A glutamate on a helix, one turn from an exposed leucine and flanked in sequence by arginines, is the most distinctive residue of this site on the cobalamin-binding protein from Rhodobacterales. A second, acidic helix and loops rich in proline and aliphatic residues complete the surface. The binder is a nanobody, numbered sequentially along its chain. All structures and binding effects described here are computed, and none has been measured.

Target sequence: MAPPHPEVGDSSGDEAAADITCLPFAQVTAEALDRIRPDVVVSSLVGPGFDCLDLSERLAAAGFRGKYRAIAPTVPDPDLVRREITDRFPALDFDLVVLADRS

Starting nanobody: DVQLVESGGGLVQPGGSLRLSCAASGDTFSIHRMGWYRQAPGKQRELVATINSGGNTYYADSVKGRFTISRDNAKNTVYLQMNSLRPEDTAVYYCNARAKTSDGSIDYYWGQGTLVTVSS

The predicted pose of the binder on its target:
Amino acid sequence: MAPPHPEVGDSSGDEAAADITCLPFAQVTAEALDRIRPDVVVSSLVGPGFDCLDLSERLAAAGFRGKYRAIAPTVPDPDLVRREITDRFPALDFDLVVLADRS
Amino acid sequence: DVQLVESGGGLVQPGGSLRLSCAASGDTFSIHRMGWYRQAPGKQRELVATINSGGNTYYADSVKGRFTISRDNAKNTVYLQMNSLRPEDTAVYYCNARAKTSDGSIDYYWGQGTLVTVSS
């Protein structure tokens, strides 16, 4: 389940899906994040006009302190991606969710 | 498939400069990010710099202000300008391309590497 656009929202219990807002990458701005005030951002690893590094940079620049989860069916070296993000943006709570590894 | 060919490595004195080139060929349409990684003996391969298809750049802290990544879209080529080189920059430098697959996964492509030696 890898959305083509970033999803932002509140991940509270069984109702987390009810508070989801989908934004094109271009609309993920500091102003939008201040308005929505999400505690979680979810995106595909790569989407239209962005990858997880682009979105991580934007979230960090906007002062986002919540969770960011990037999703992909497979990744050849997921720890490389994780290290790139966590080394560059240590205040961002990032993780990569690889769907093939969930079984 | 994508093929990557690096060039520009060599021996240089501390404080010197080198420019690395990486030409991509093959199915380059799906590439969304290219970059440079390096691996010194006994160490893990580490990120040096990347550039996305829109031109946005990212650098490791250890090279900020000294290295510049750029690209020439007409030639499908990325460059790494390395200034103020230090002995700790000695490594094999690898070009990397990231291509999106049709199912939303990523393929990585690596060049063969080009050696940079910074030595007095």

In the starting model, the binder's R98 forms a salt bridge with that glutamate, E84, and its Y37 hydrogen-bonds to it. Binder R33 pairs with target D51 and D54, while H32, N52 and Y58 add hydrogen bonds along the same acidic stretch. CDR3 lies across the target's L45, V46, T74 and P76, and framework W110 rests against target L80. Each variant mutates the running best and is compared with it.

Y108W, in CDR3, leaves the modelled interaction about the same. The tyrosine lies against target P76, D77 and L80, and tryptophan keeps those neighbours while reaching V81. Either aromatic ring seems to cover this patch adequately, and Y108 stays.

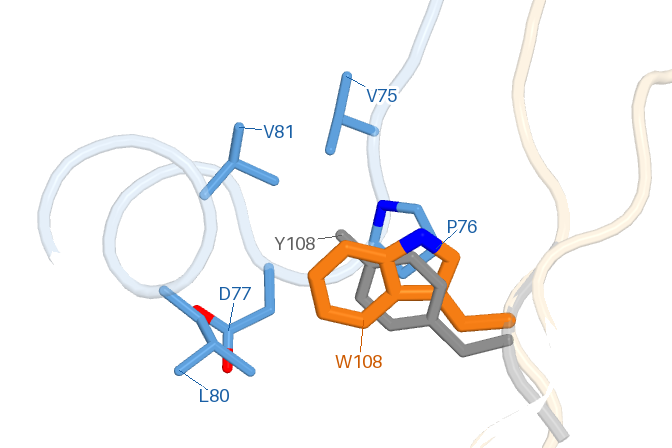
Y108W beside target P76, D77, L80 and V81, with the old side chain in gray, the new one in orange and target residues in blue. Only one of the repeated predictions is pictured each time, with dashes for its possible hydrogen bonds; the text follows the consensus of the predictions, so the two can differ.

With Y58N, in CDR2, the modelled interaction gets stronger. Tyrosine touches target L53 and E57 and hydrogen-bonds to D54 and E57. Asparagine retains L53 but hydrogen-bonds to target R88 instead, and the backbone of binder Y59 gains a bond to R88 too. The shorter side chain probably lets this stretch settle against the arginine. This variant becomes the running best.

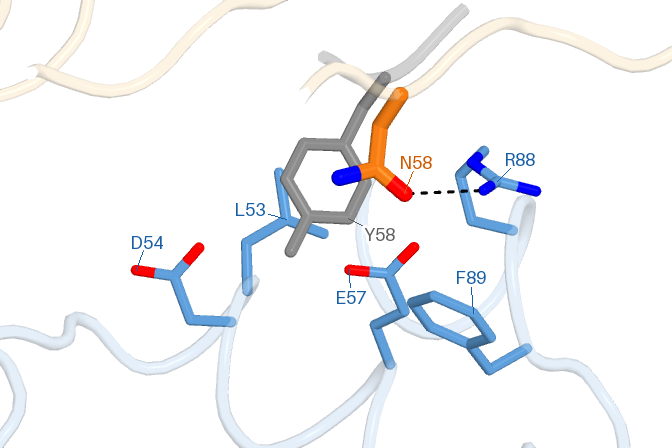
Y58N with target L53, D54, E57 and R88.

Combining N52K and Y59R in CDR2 with D107Y in CDR3 makes the modelled interaction much weaker. Lysine replaces a hydrogen bond to target D54 with a salt bridge, but binder N56 loses its bond to target E57. Position 59 keeps its backbone bond to R88, and 107 only grazes target P76 either way. The long lysine may disturb CDR2, though no mutation can be singled out. The set is dropped.

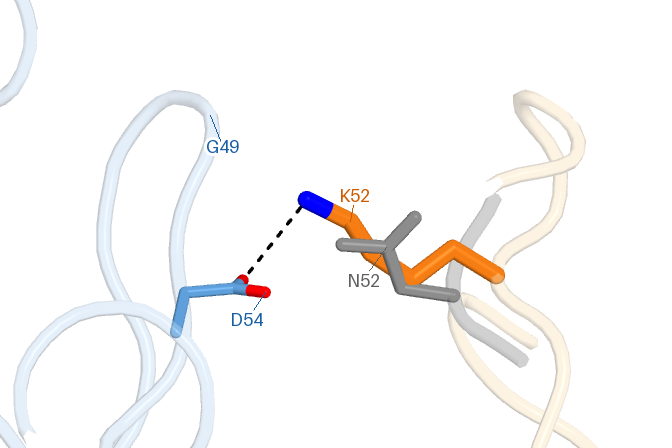
N52K with target G49 and D54.

N56D, also in CDR2, weakens the modelled interaction. The asparagine hydrogen-bonds to target E57, whereas aspartate loses that bond and puts a negative charge near target D54. The two side chains have nearly the same shape, so the loss of a donor and repulsion from the acidic helix are the likely causes. N56 is retained.

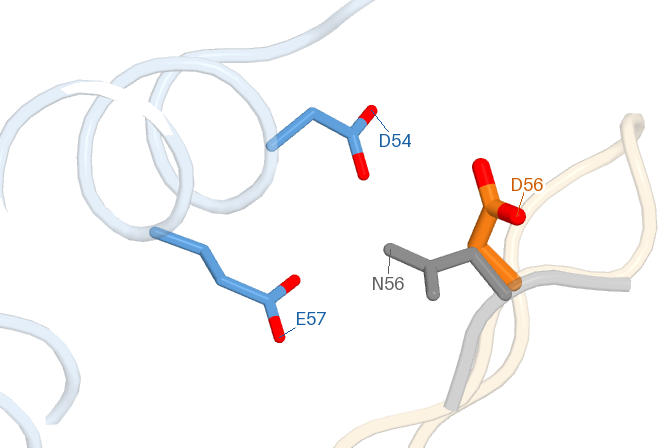
N56D with target D54 and E57.

When R33M in CDR1 is paired with I106N in CDR3, the modelled interaction becomes far weaker. The complex has no reliable placement, so only the old contacts can be read: R33 pairs with target D51 and D54 and lies against L53, while I106 touches target L45. Losing the charge or the hydrophobic contact could be responsible, and neither mutation is kept.

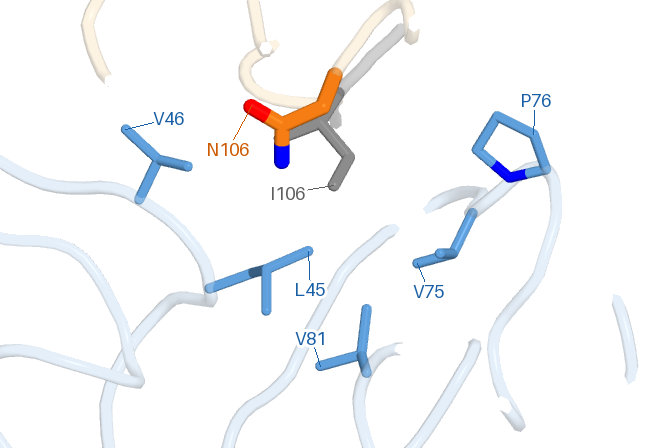
I106N near target L45, V46 and P76, with the variant laid onto the earlier design's pose.

D103I, in CDR3, brings no appreciable change in the modelled interaction. Both side chains rest against target P73, and a hydrogen bond appears elsewhere, between binder Q44 and target R83. The position seems indifferent to charge in this version of the loop. The running best keeps D103.

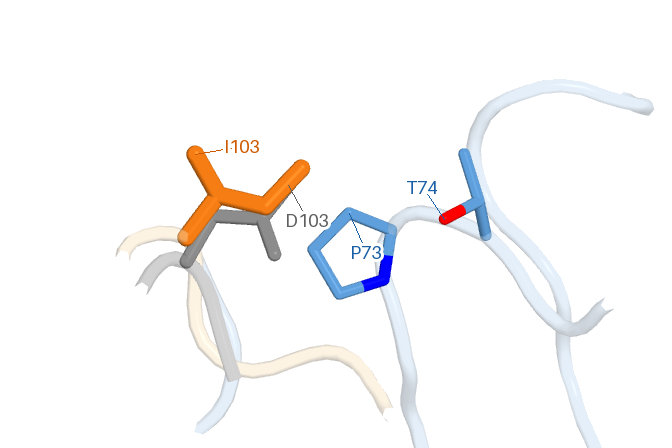
D103I with target P73 and T74.

After R98Y, at the base of CDR3, the modelled interaction is much weaker. Tyrosine cannot reproduce the arginine's salt bridge with target E84, and the binder no longer finds a convincing position. Because the mutation comes alone, it is direct evidence that R98 matters, most likely as an anchoring charge. The arginine stays.

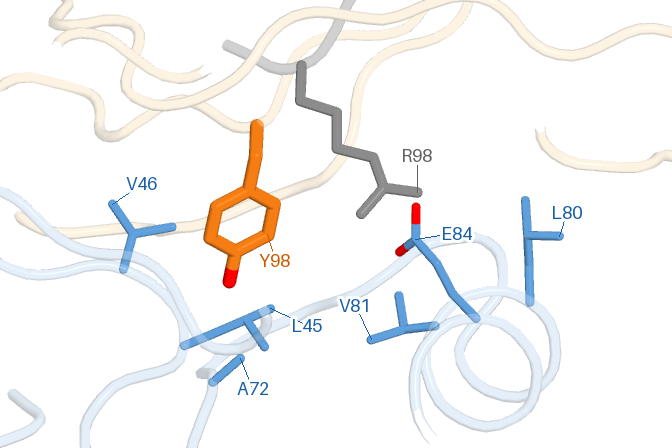
R98Y with target V46, L80, V81 and E84.

G104Y and S105I, neighbours in CDR3, together strengthen the modelled interaction. The glycine only brushes target L45, A72 and P73, while tyrosine makes a firmer contact with target S44. Isoleucine gives up the serine's hydrogen bond to the backbone of target T74 and just skims P73, and binder D103 leaves P73. The added aromatic surface may outweigh these losses, but the credit belongs to the pair. Both enter the running best.

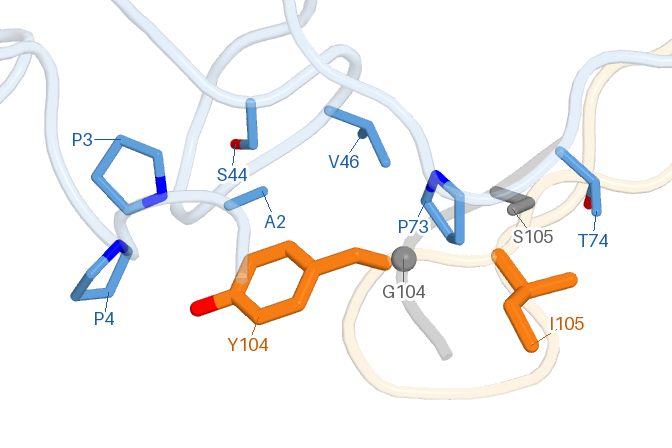
G104Y and S105I with target P4, S44, P73 and T74.

The modelled interaction holds steady with Y104F. Phenylalanine keeps the contact with target S44 and adds A2, P4 and P73, while binder K100 gains a hydrogen bond to the backbone of target G47. The hydroxyl appears dispensable here, and the extra contacts bring no evident benefit. Y104 remains.

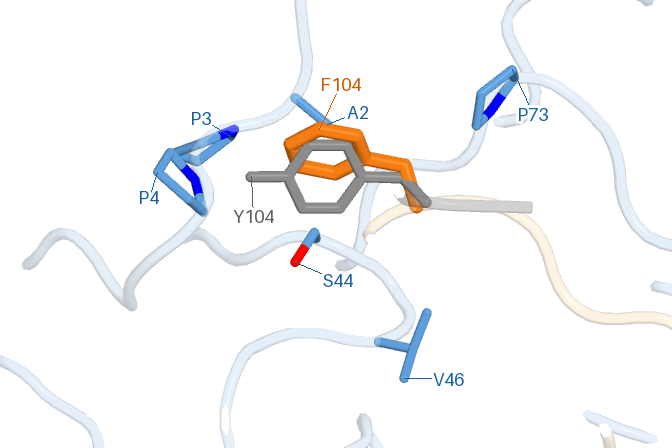
Y104F with target A2, P4, S44 and P73.

N52I, in CDR2, makes the modelled interaction far weaker. Asparagine hydrogen-bonds to target D54, which isoleucine scarcely reaches. Binder L47 also loses contact with target E84 and binder D61 its salt bridge with R88, although H32 gains a hydrogen bond to target D51. Taken with the earlier variant containing lysine, this suggests that D54 prefers a compact polar partner. N52 is kept.

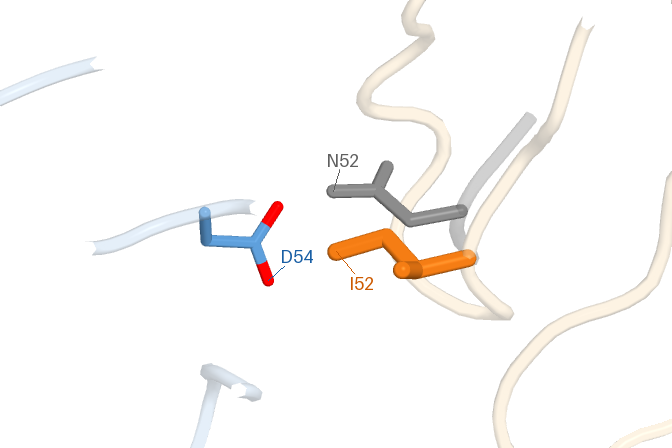
N52I beside target D54.

R33W in CDR1, with N58T and Y59W in CDR2, sharply weakens the modelled interaction. No dependable arrangement emerges to show the new contacts. Tryptophan cannot replace the salt bridges from R33 to target D51 and D54, and the other mutations alter the residues that hold target R88. Either region could account for the result, and the variant is set aside.

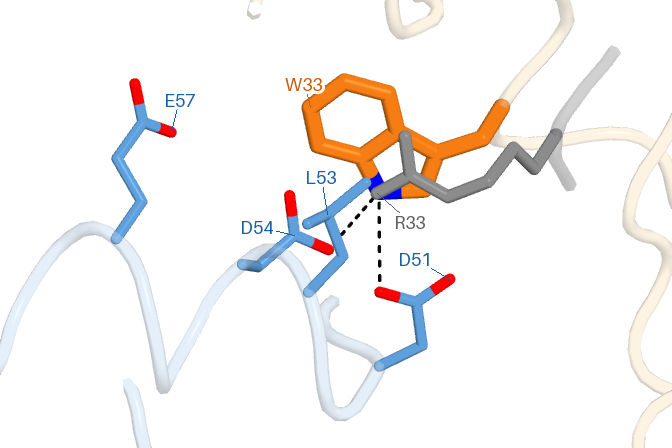
R33W with target D51, L53, D54 and E57.

For N56S in CDR2 plus R98N and I106Y in CDR3, the modelled interaction is again much weaker. The binder's placement is uncertain. The original residues supply a hydrogen bond to target E57, the salt bridge with E84 and hydrophobic contact with L45 and V46, respectively. Given R98Y, losing the arginine may be enough, so little is learned about the other two. None is carried forward.

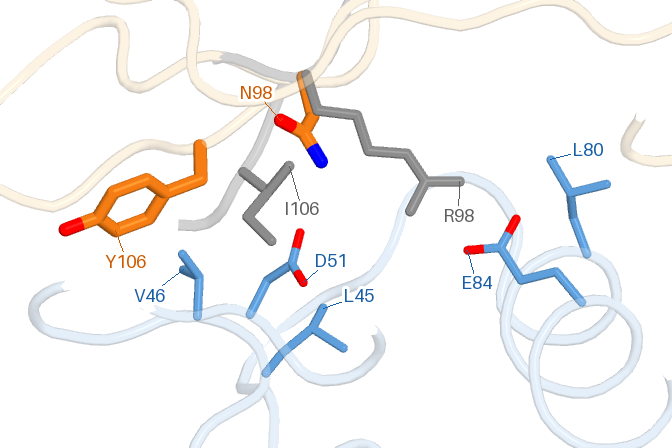
I106Y and R98N near target L45, V46 and E84, with the variant laid onto the earlier design's pose.

Two CDR3 mutations, R98I and Y104I, leave the modelled interaction far weaker. The isoleucines only graze target V46 and P73, in place of the E84 salt bridge and the S44 contact. The binder shifts: its R33 leaves target L53 and D54 to pair with E84, its N56 switches from E57 to D54, and its H32 meets F50. This fits the idea that R98 holds the interface in register, though Y104I may contribute. Both are dropped.

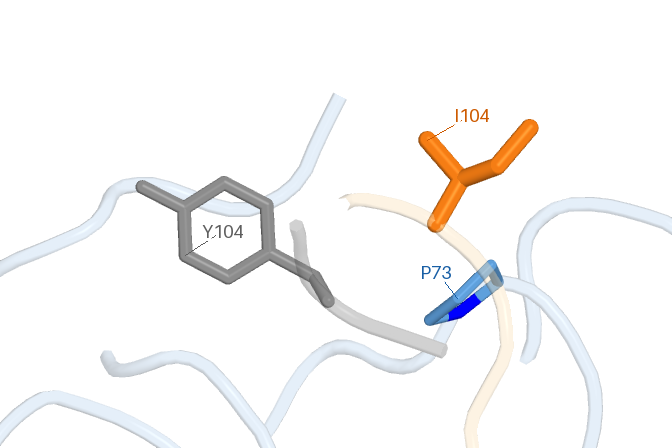
Y104I near target P73, with the old binder laid onto the new pose.

K100N with Y104M, both in CDR3, leaves the modelled interaction essentially unchanged. Asparagine touches target V46 as lysine does, and methionine lies against target P73 instead of S44. Neither the positive charge nor the aromatic ring seems required in this setting. The running best is unaltered.

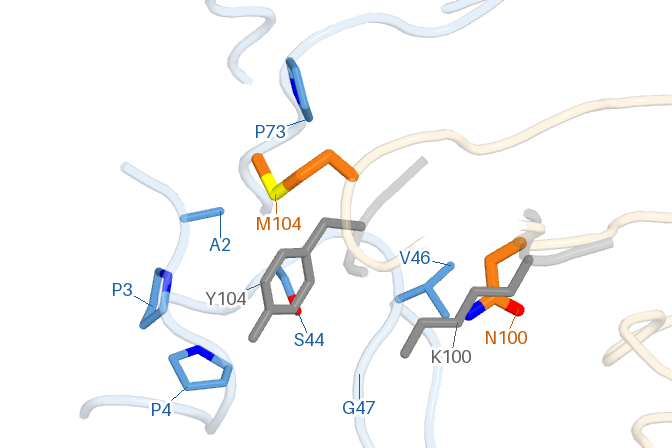
Y104M and K100N with target S44, V46, G47 and P73.

K100E reverses a charge, and the modelled interaction stays level. Glutamate keeps the contact with target V46. Since lysine, asparagine and glutamate all manage this, the contact probably depends little on the polar end of the side chain. K100 stays in place.

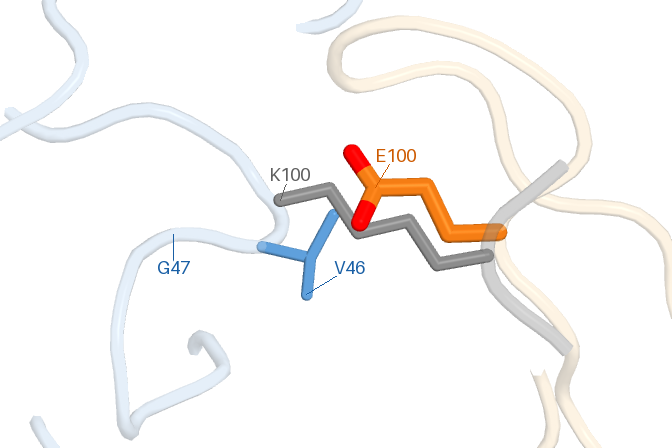
K100E with target V46 and G47.

Y104M on its own makes no real difference to the modelled interaction. Methionine trades target S44 for A2 and P73, binder I105 settles against P73, and binder D61 loses its salt bridge with target R88. Position 104 apparently accepts several large nonpolar groups, and the D61 bridge looks expendable. Tyrosine is retained.

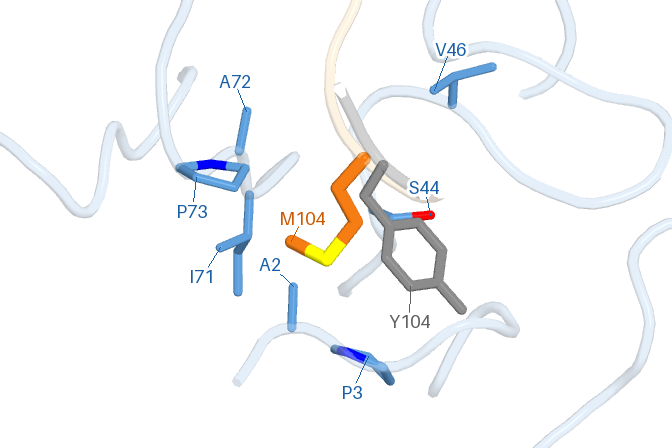
Y104M with target A2, S44 and P73.

With Y59N in CDR2 and R98P in CDR3, the modelled interaction gets much weaker. The prediction does not settle on a trustworthy complex. Y59 binds target R88 through its backbone, which asparagine could in principle do too. Proline removes the charge facing target E84 and constrains the base of the loop, making it the likelier cause. The pair is discarded.

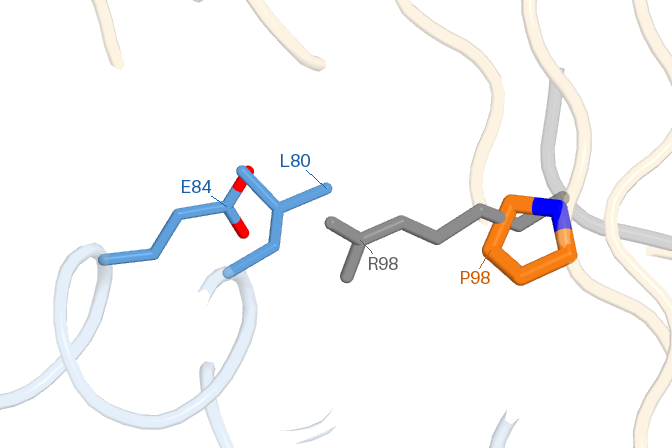
R98P with target L80 and E84.

Y59K in CDR2, joined by Y104F and I106W in CDR3, gives a weaker modelled interaction. Lysine keeps the backbone bond to target R88, phenylalanine touches P4 and S44, and tryptophan extends from L45 and V46 to D51 and P76. Binder I105 gains contact with target P73, and the D61 bridge is lost. Y104F is neutral alone, so crowding at 106 or a lysine near R88 may be at fault, though the contacts do not decide it. The variant is not kept.

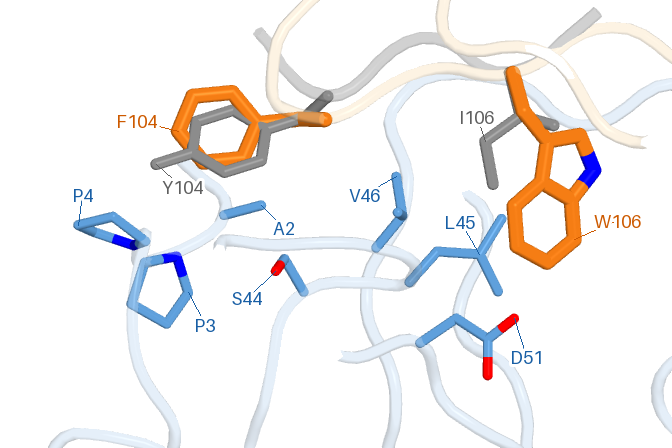
Y104F and I106W with target P4, S44, L45, V46 and D51.

K100R, D103I and I106T, all in CDR3, make the modelled interaction stronger. Arginine exchanges contact with target V46 for a hydrogen bond to the backbone of G47. Isoleucine meets target P48, where the aspartate has no lasting partner, and the smaller threonine keeps V46 but releases L45. Binder Y104 now reaches G47 and P48, while the D61 bridge again disappears. CDR3 seems to fit this target loop more closely, an effect that cannot be assigned to one mutation, and D103I alone was neutral in the earlier loop. All three join the running best.

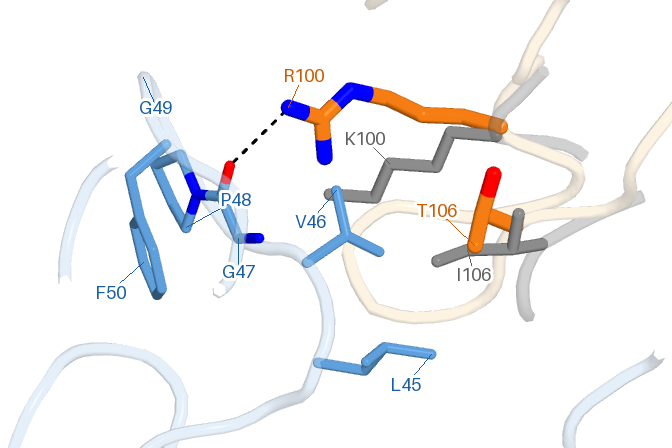
K100R and I106T with target L45, V46, G47 and P48.

The best design overall carries Y58N, K100R, D103I, G104Y, S105I and I106T. Its modelled interaction is far stronger than that of the starting nanobody, and its interface is predicted with confidence.

Final nanobody: DVQLVESGGGLVQPGGSLRLSCAASGDTFSIHRMGWYRQAPGKQRELVATINSGGNTNYADSVKGRFTISRDNAKNTVYLQMNSLRPEDTAVYYCNARARTSIYITDYYWGQGTLVTVSS

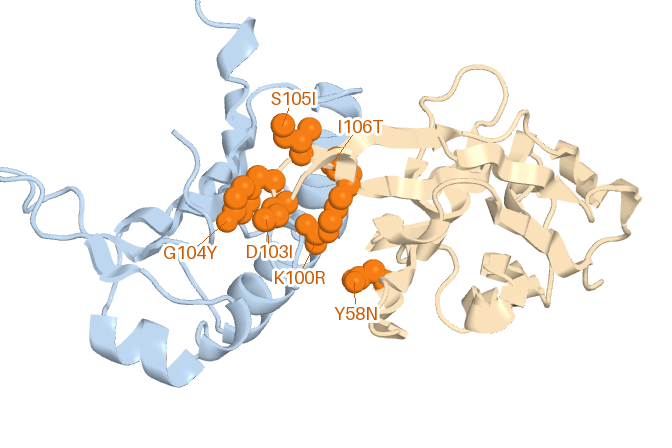
The whole final complex, with the target in pale blue, the binder in pale orange and the side chains that differ from the start as orange spheres.

The predictions favor, above all, arginine at binder position 98 facing target E84: every variant that replaces it has a much weaker modelled interaction. Along the target's acidic D51, D54 and E57, they favor R33 and compact, neutral hydrogen-bond donors at 52 and 56, although R33 is only ever changed alongside other residues. Asparagine is preferred to tyrosine at 58, where it and the backbone of 59 engage target R88. Binder Y37, Y108 and W110 cover the surface around target P76, L80 and V81, and of these only 108 is varied, with tryptophan doing equally well.

In CDR3, the predictions favor a large side chain at 104, whether tyrosine, phenylalanine or methionine, with I105 beside target P73. They also favor R100, I103 and T106 as a set against the target's V46 to P48 loop, even though 100 and 103 tolerate quite different chemistry individually. The changes to avoid are removing the charge at 98, putting a hydrophobic residue at 52 and placing an acid at 56. Stripping the charge from 33, lengthening 52 and adding aromatic bulk at 106 also call for caution, on the less direct evidence of combined mutations.